A glutamate on a helix of Helicobacter TsaE, a protein of tRNA threonylcarbamoyladenosine biosynthesis, stood out among the leucines and other nonpolar residues at the site addressed by this nanobody. All structures and outcomes here were computed rather than measured, with each effect judged by comparing predicted interfaces.

Target sequence: MRLQASLENLGPVLESLHAKIASHPLPLVFLLQGDLASGKTTLVQRFCAALNAPHATSPTFSLLHTYQAPKFNIYHYDFYLKSLPELVALGVLEHLELEGVHFVEWGGGLKEMLIQAGFKVCVVGLTRLDQDRLYEIVDG

Starting nanobody: QLQLVESGGGLVQAGGSLRLSCTASGSTDTMGWFRQGPGKEREFVAVIDLDFGIIYYVDSVKGRFTISRDNAKNTLYLQMNSLKSEDTAVYYCAAVSRGEELKQYWGKGTRVTVSS

Modelled complex:
Amino acid sequence: MRLQASLENLGPVLESLHAKIASHPLPLVFLLQGDLASGKTTLVQRFCAALNAPHATSPTFSLLHTYQAPKFNIYHYDFYLKSLPELVALGVLEHLELEGVHFVEWGGGLKEMLIQAGFKVCVVGLTRLDQDRLYEIVDG
Amino acid sequence: QLQLVESGGGLVQAGGSLRLSCTASGSTDTMGWFRQGPGKEREFVAVIDLDFGIIYYVDSVKGRFTISRDNAKNTLYLQMNSLKSEDTAVYYCAAVSRGEELKQYWGKGTRVTVSS
């Protein structure tokens, strides 16, 4: 699925994320790929806001935010400063098993490990264009 | 609630070997070793989770250290061979448990000193 949208009009992109959620068992992991300022964090914040999902307390990592939506929990991770093996040792795989929707920023290299471990993964590629962004949403 | 108790630390000459143990008071999934040298930040050493099929080491210990686990005894091991002075640190056992909330647990550490 390829979509072009502005940050002010993410509705079609959010609908595509919901279509993936409806067609996969939970937990479902969205791996967000894109350079700095590609809009990864904004996409997650808009997804949570559209569901009126309040931020919940007591995340496992300082780099994790939990949101409670009516139908599922939403987990948002930013791994920018951590190596993959360190994240595993800190419990990232066990956290990704929690029922809900998981958004992972900066999880480079994590895709193959998650697939081998049996996780359901969708890759969301974000590419900046002149005025808009290109969103590519594919099953891992 | 989960208790982790390390043992096996001590003083050893460079090139020598030590085996660290960490016994958990209850069920765990991912377990690993971290270490903190004098005046340094805590760093990752090794991780094992047999359910996910994962074993990994930091580059500086690859080929010298071996992590293993005896699930019947709830015990994690670190076999440390060809020890170097830069391996001098307090070694911490870490474990993840899925109790009422997903939580990481740490032991109090065991001291390893490598003399030349």

Residues were numbered sequentially along each chain, not by an antibody scheme. The glutamate was target E94, and around it lay binder D29, T30, D49, V96, R98 and L102. Binder F34, F44 and V47 covered the helical stretch from target P85 to A89, while binder F52 rested against target L93, E97, A117 and F119. This design was the initial running best.

Introduced into this binder in the first step, Q104A was a neutral change for predicted binding. Alanine touched target L90 just as glutamine had, and binder V96 picked up a contact with the same leucine. The long side chain therefore seemed dispensable, but removing it brought no advantage, and Q104 stayed.

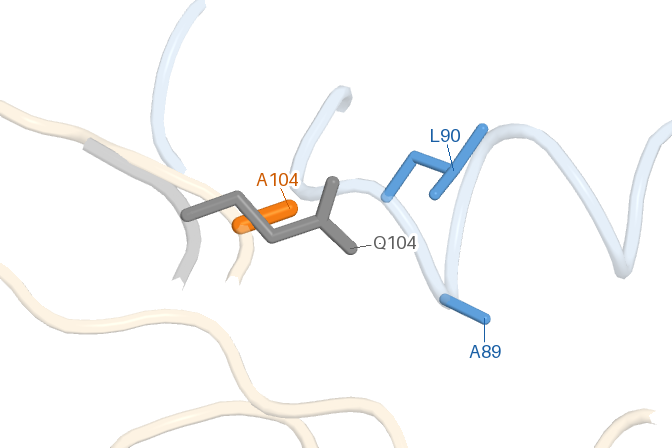
Q104A is shown beside target A89 and L90, with the old side chain in gray, the new one in orange and target residues in blue. These views use one predicted model apiece and draw its polar contacts as dashes; some don't hold up in repeat predictions, and the text doesn't count them.

R98S rendered the binder far less potent at binding the target in the prediction, and was dropped. Arginine had lain against target E94 and formed a salt bridge with target E97. With serine, the binder could not be placed reliably, probably because a short, uncharged side chain could neither reach nor complement that acidic pair.

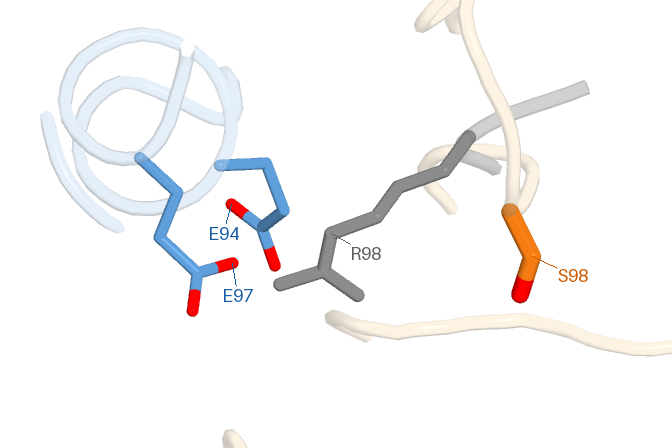
R98S is shown with target E94 and E97.

As a variant of the running best, L102Y was predicted to be a much weaker binder. Leucine had nestled against target E94 and H95 while its backbone hydrogen-bonded to target T60. The variant gave no trustworthy structure, so crowding by the larger ring was only a plausible cause. Leucine remained.

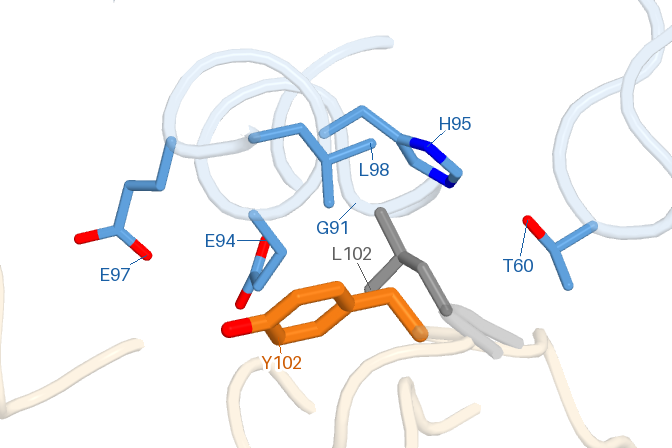
L102Y is shown among target T60, G91, E94, H95, E97 and L98.

For modelled binding to the target, Y56R was strongly detrimental and was set aside. Tyrosine had leaned on target P85, a common pairing of an aromatic ring with proline. Arginine left the binding mode uncertain, suggesting that a long, positively charged side chain suited this spot poorly.

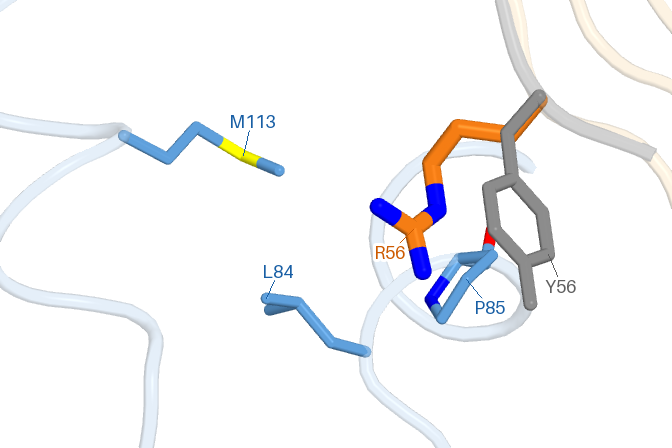
Y56R, laid onto the earlier design's pose, is shown with target L84, P85 and M113.

According to the prediction, Q104M made the binder worse at holding the target, so glutamine was kept. Methionine might have seemed a natural partner for target L90, which glutamine had touched, yet no dependable arrangement emerged. A nonpolar neighbour was apparently no guarantee that a greasier side chain would help.

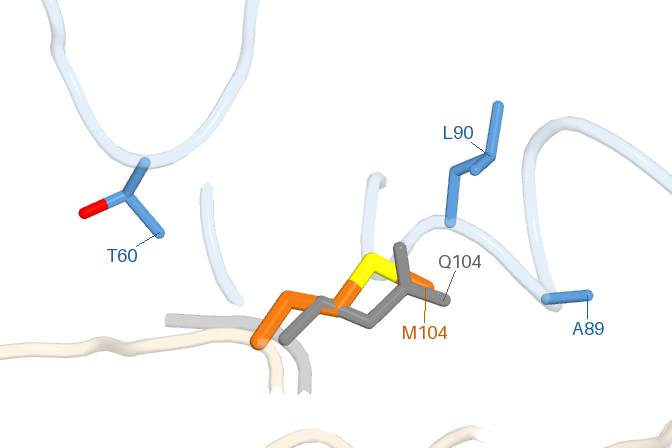
Q104M is shown near target T60, A89 and L90.

The D49P variant lost a great deal of predicted affinity and was rejected. Aspartate had held a negative charge close to target E94. Proline removed that charge, but the complex became poorly defined. Because proline restricts the backbone and lacks an amide hydrogen, distortion of the binder may have outweighed any electrostatic relief.

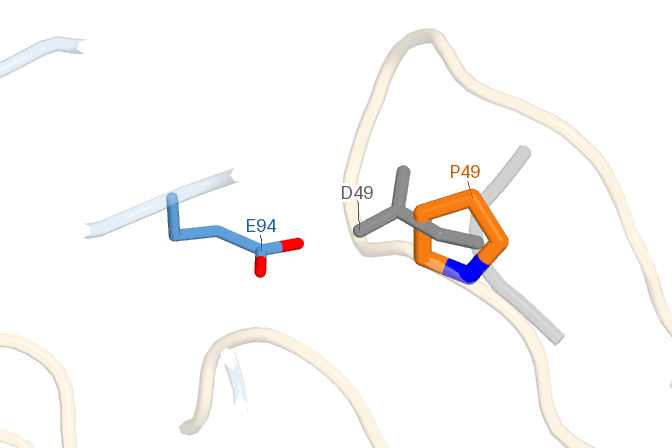
D49P is shown with target E94.

Introduced into the running best, Y56N was a large setback for computed binding. Asparagine replaced the ring resting on target P85 with a small, neutral amide, and the binder found no clear seat. It presumably surrendered that packing and offered nothing in return, so the step was discarded.

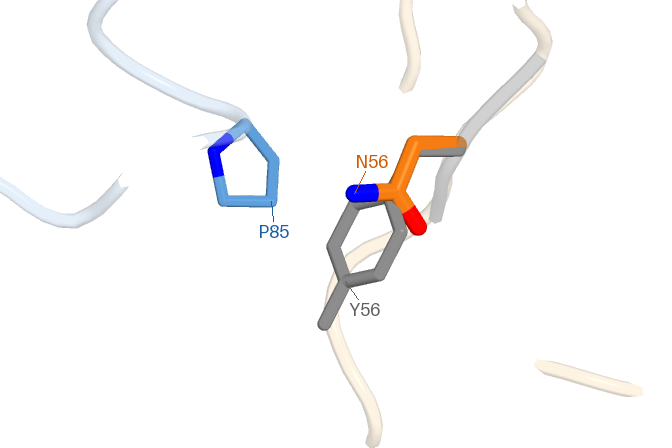
Y56N, overlaid on the earlier design's pose, is shown with target P85.

Q104Y rendered the binder far less potent in the prediction and was not kept. Glutamine's contact with target L90 gave way to an unresolved interface. Taken with alanine and methionine, this suggested limited room for nonpolar bulk, since the larger the replacement, the worse it fared.

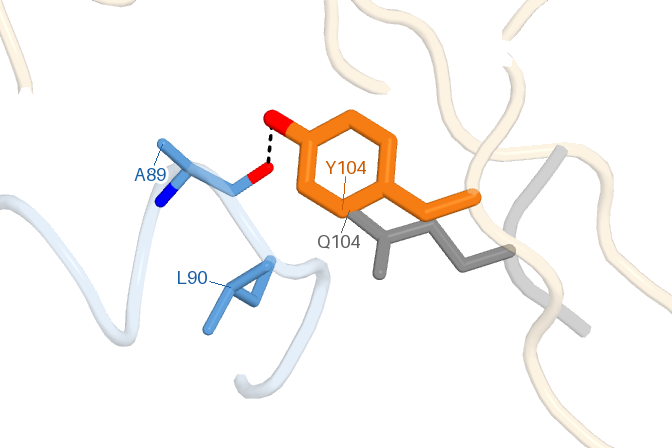
Q104Y is shown beside target A89 and L90.

As a variant of the starting design, D49S was predicted to bind more strongly, and it became the running best. Serine made no lasting target contact, but the like charge near target E94 was gone. Binder F34 and V96 now reached target L90, and binder L102 reached target L98. Meanwhile binder D29 stopped touching E94, and binder T30 lost its contact with target V88 and its backbone hydrogen bond to E94. The likely benefit was relief of repulsion without proline's constraint on the backbone.

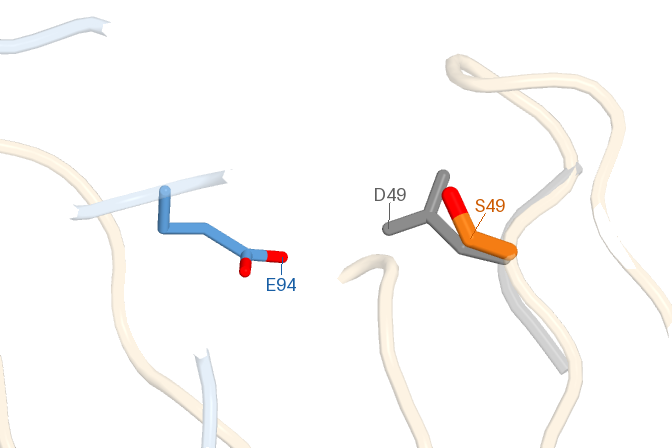
D49S is shown with target E94.

For predicted binding, L102N was neutral against the new running best. Asparagine still touched target E94 and H95 and added a hydrogen bond to the E94 backbone, but it gave up leucine's links to target T60 and L98. Packing elsewhere on target V88 and L90 also thinned. Gains and losses appeared to cancel, and leucine stayed.

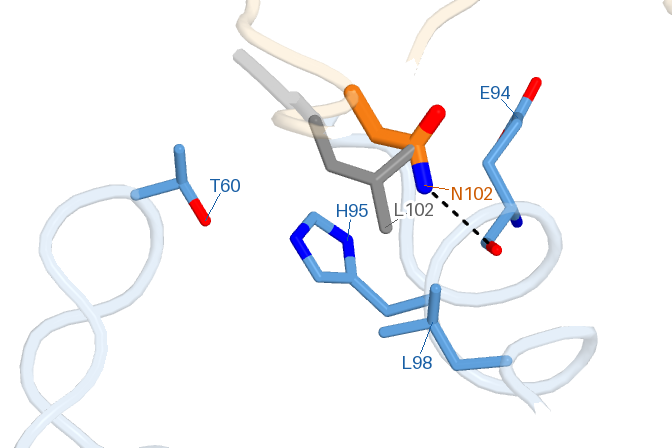
L102N is shown among target T60, E94, H95 and L98.

According to the prediction, V96Q made the binder no better or worse at holding the target. Glutamine preserved valine's contacts with target G91 and E94 but not with L90, which binder W106 also released. The hydrogen bond from binder Q104 moved from the backbone of target L90 to that of A89, and binder Y56 reached target V88. This looked like an even trade, and valine was retained.

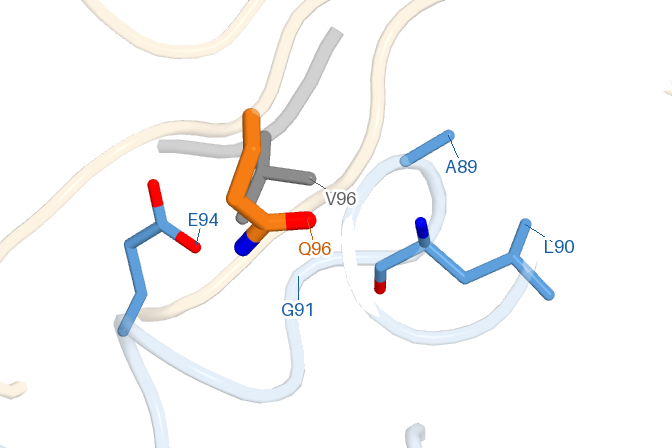
V96Q is shown with target A89, L90, G91 and E94.

The F52I variant lost much of its expected affinity and went no further. In the running best, phenylalanine had spanned target L93, E94, E97 and F119, whereas isoleucine yielded no reliable complex. Both were hydrophobic, so the reach and flat face of the ring were probably what mattered.

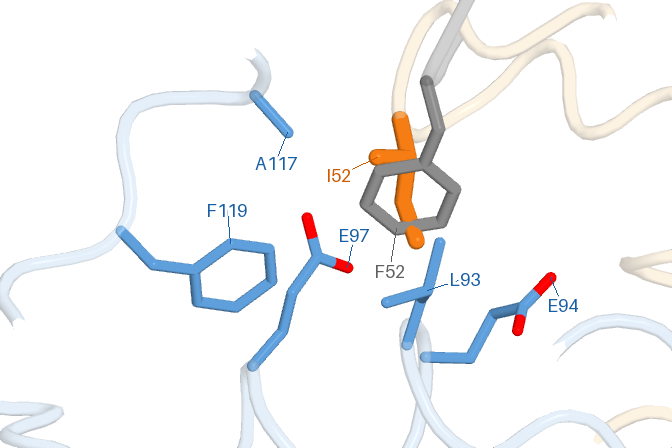
F52I is shown among target L93, E94, E97, A117 and F119.

Introduced into the running best, V96K was a major setback for predicted binding. Where valine had touched target L90, G91 and E94, lysine lay against G91 and H95 and hydrogen-bonded to H95 and the L90 backbone. However, binder R98 lost its contact with target E94 and its salt bridge to E97, and binder Q104 lost its bond to the L90 backbone. The new hydrogen bonds seemingly cost more valuable interactions, so valine again remained.

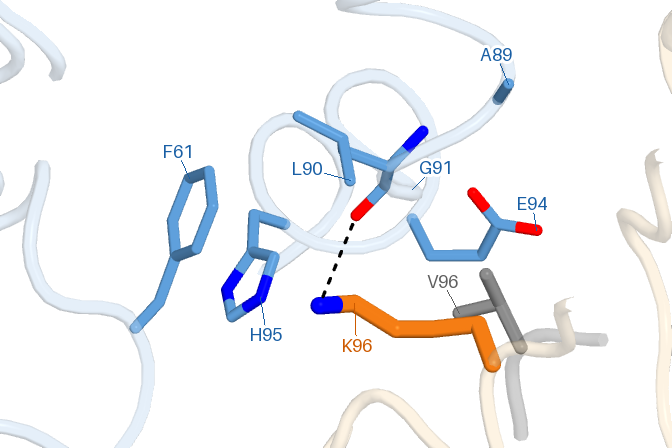
V96K is shown with target F61, A89, L90, G91, E94 and H95.

S97T rendered the binder more potent at binding in the prediction and joined D49S in the running best. Serine had only grazed target E94, and threonine had no consistent target partner. The binder shifted, restoring the contact of its D29 with target E94, along with T30's packing on target V88 and backbone bond to E94. Binder F34, F44 and I54 let go of target L90, A89 and V88, respectively. The branched side chain may have acted by shaping its loop, though the contacts did not clearly explain the gain.

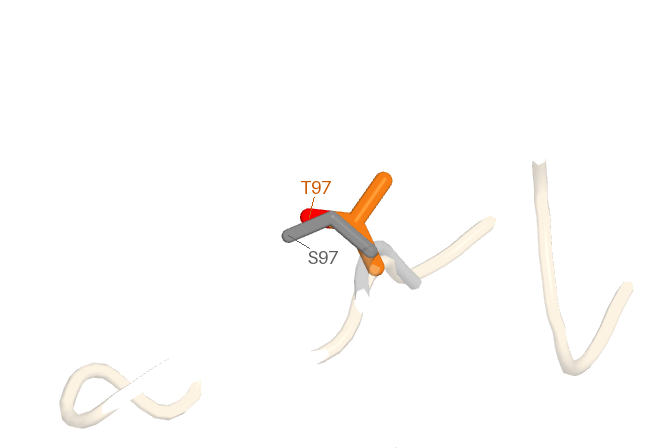
S97T is shown with no target residue close enough to be drawn.

As a variant of that running best, Y56D was predicted to be a stronger binder and was carried forward. Tyrosine had by then touched target L84, P85, V88 and M113, whereas aspartate touched only P85. The binder shifted again, bringing its F34, F44 and V47 onto target L90, A89 and P85, respectively, while the newly restored D29 and T30 contacts lapsed. A smaller residue may have let this nonpolar face settle. Size alone could not be the reason, because the similarly sized asparagine had fared badly; aspartate's charge or the intervening mutations may have made the difference.

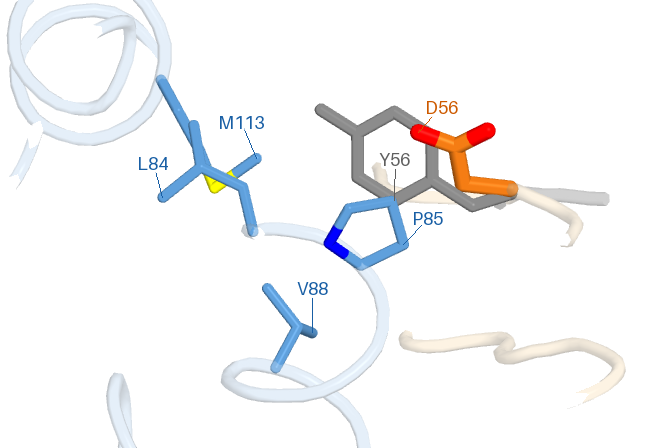
Y56D is shown with target L84, P85, V88 and M113.

The overall best design was D49S+Y56D+S97T, which had a confidently modelled interface and ranked far above the start in predicted binding.

Final nanobody: QLQLVESGGGLVQAGGSLRLSCTASGSTDTMGWFRQGPGKEREFVAVISLDFGIIDYVDSVKGRFTISRDNAKNTLYLQMNSLKSEDTAVYYCAAVTRGEELKQYWGKGTRVTVSS

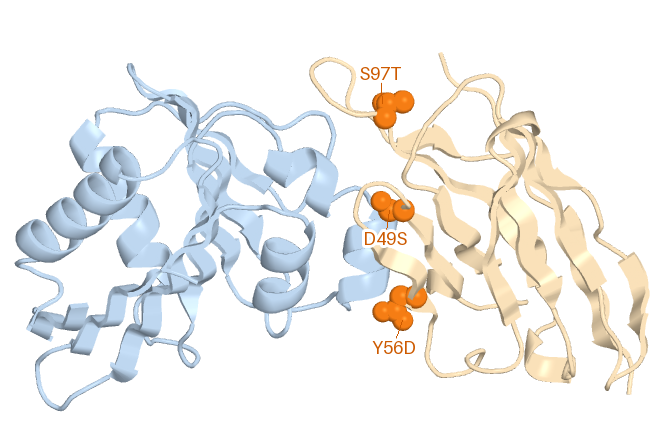
The whole final complex is shown with the target in pale blue, the binder in pale orange and the side chains that differ from the start as orange spheres.

The predictions favored a binder that covered the target's P85 to L90 stretch with nonpolar side chains, here F34, F44, V47, I54 and W106. They also favored an aromatic ring at binder position 52, against target L93 and F119, and an arginine at 98, paired with target E97. Small, neutral serine was preferred at binder position 49 near target E94, as was threonine at 97 and, with those two present, aspartate at 56. The binder tolerated glutamine at 96, asparagine at 102 and alanine at 104, without gain. The choices to avoid were a negative charge or proline at 49, lysine at 96, tyrosine at 102, methionine or tyrosine at 104 and, at least in the starting background, arginine or asparagine at 56.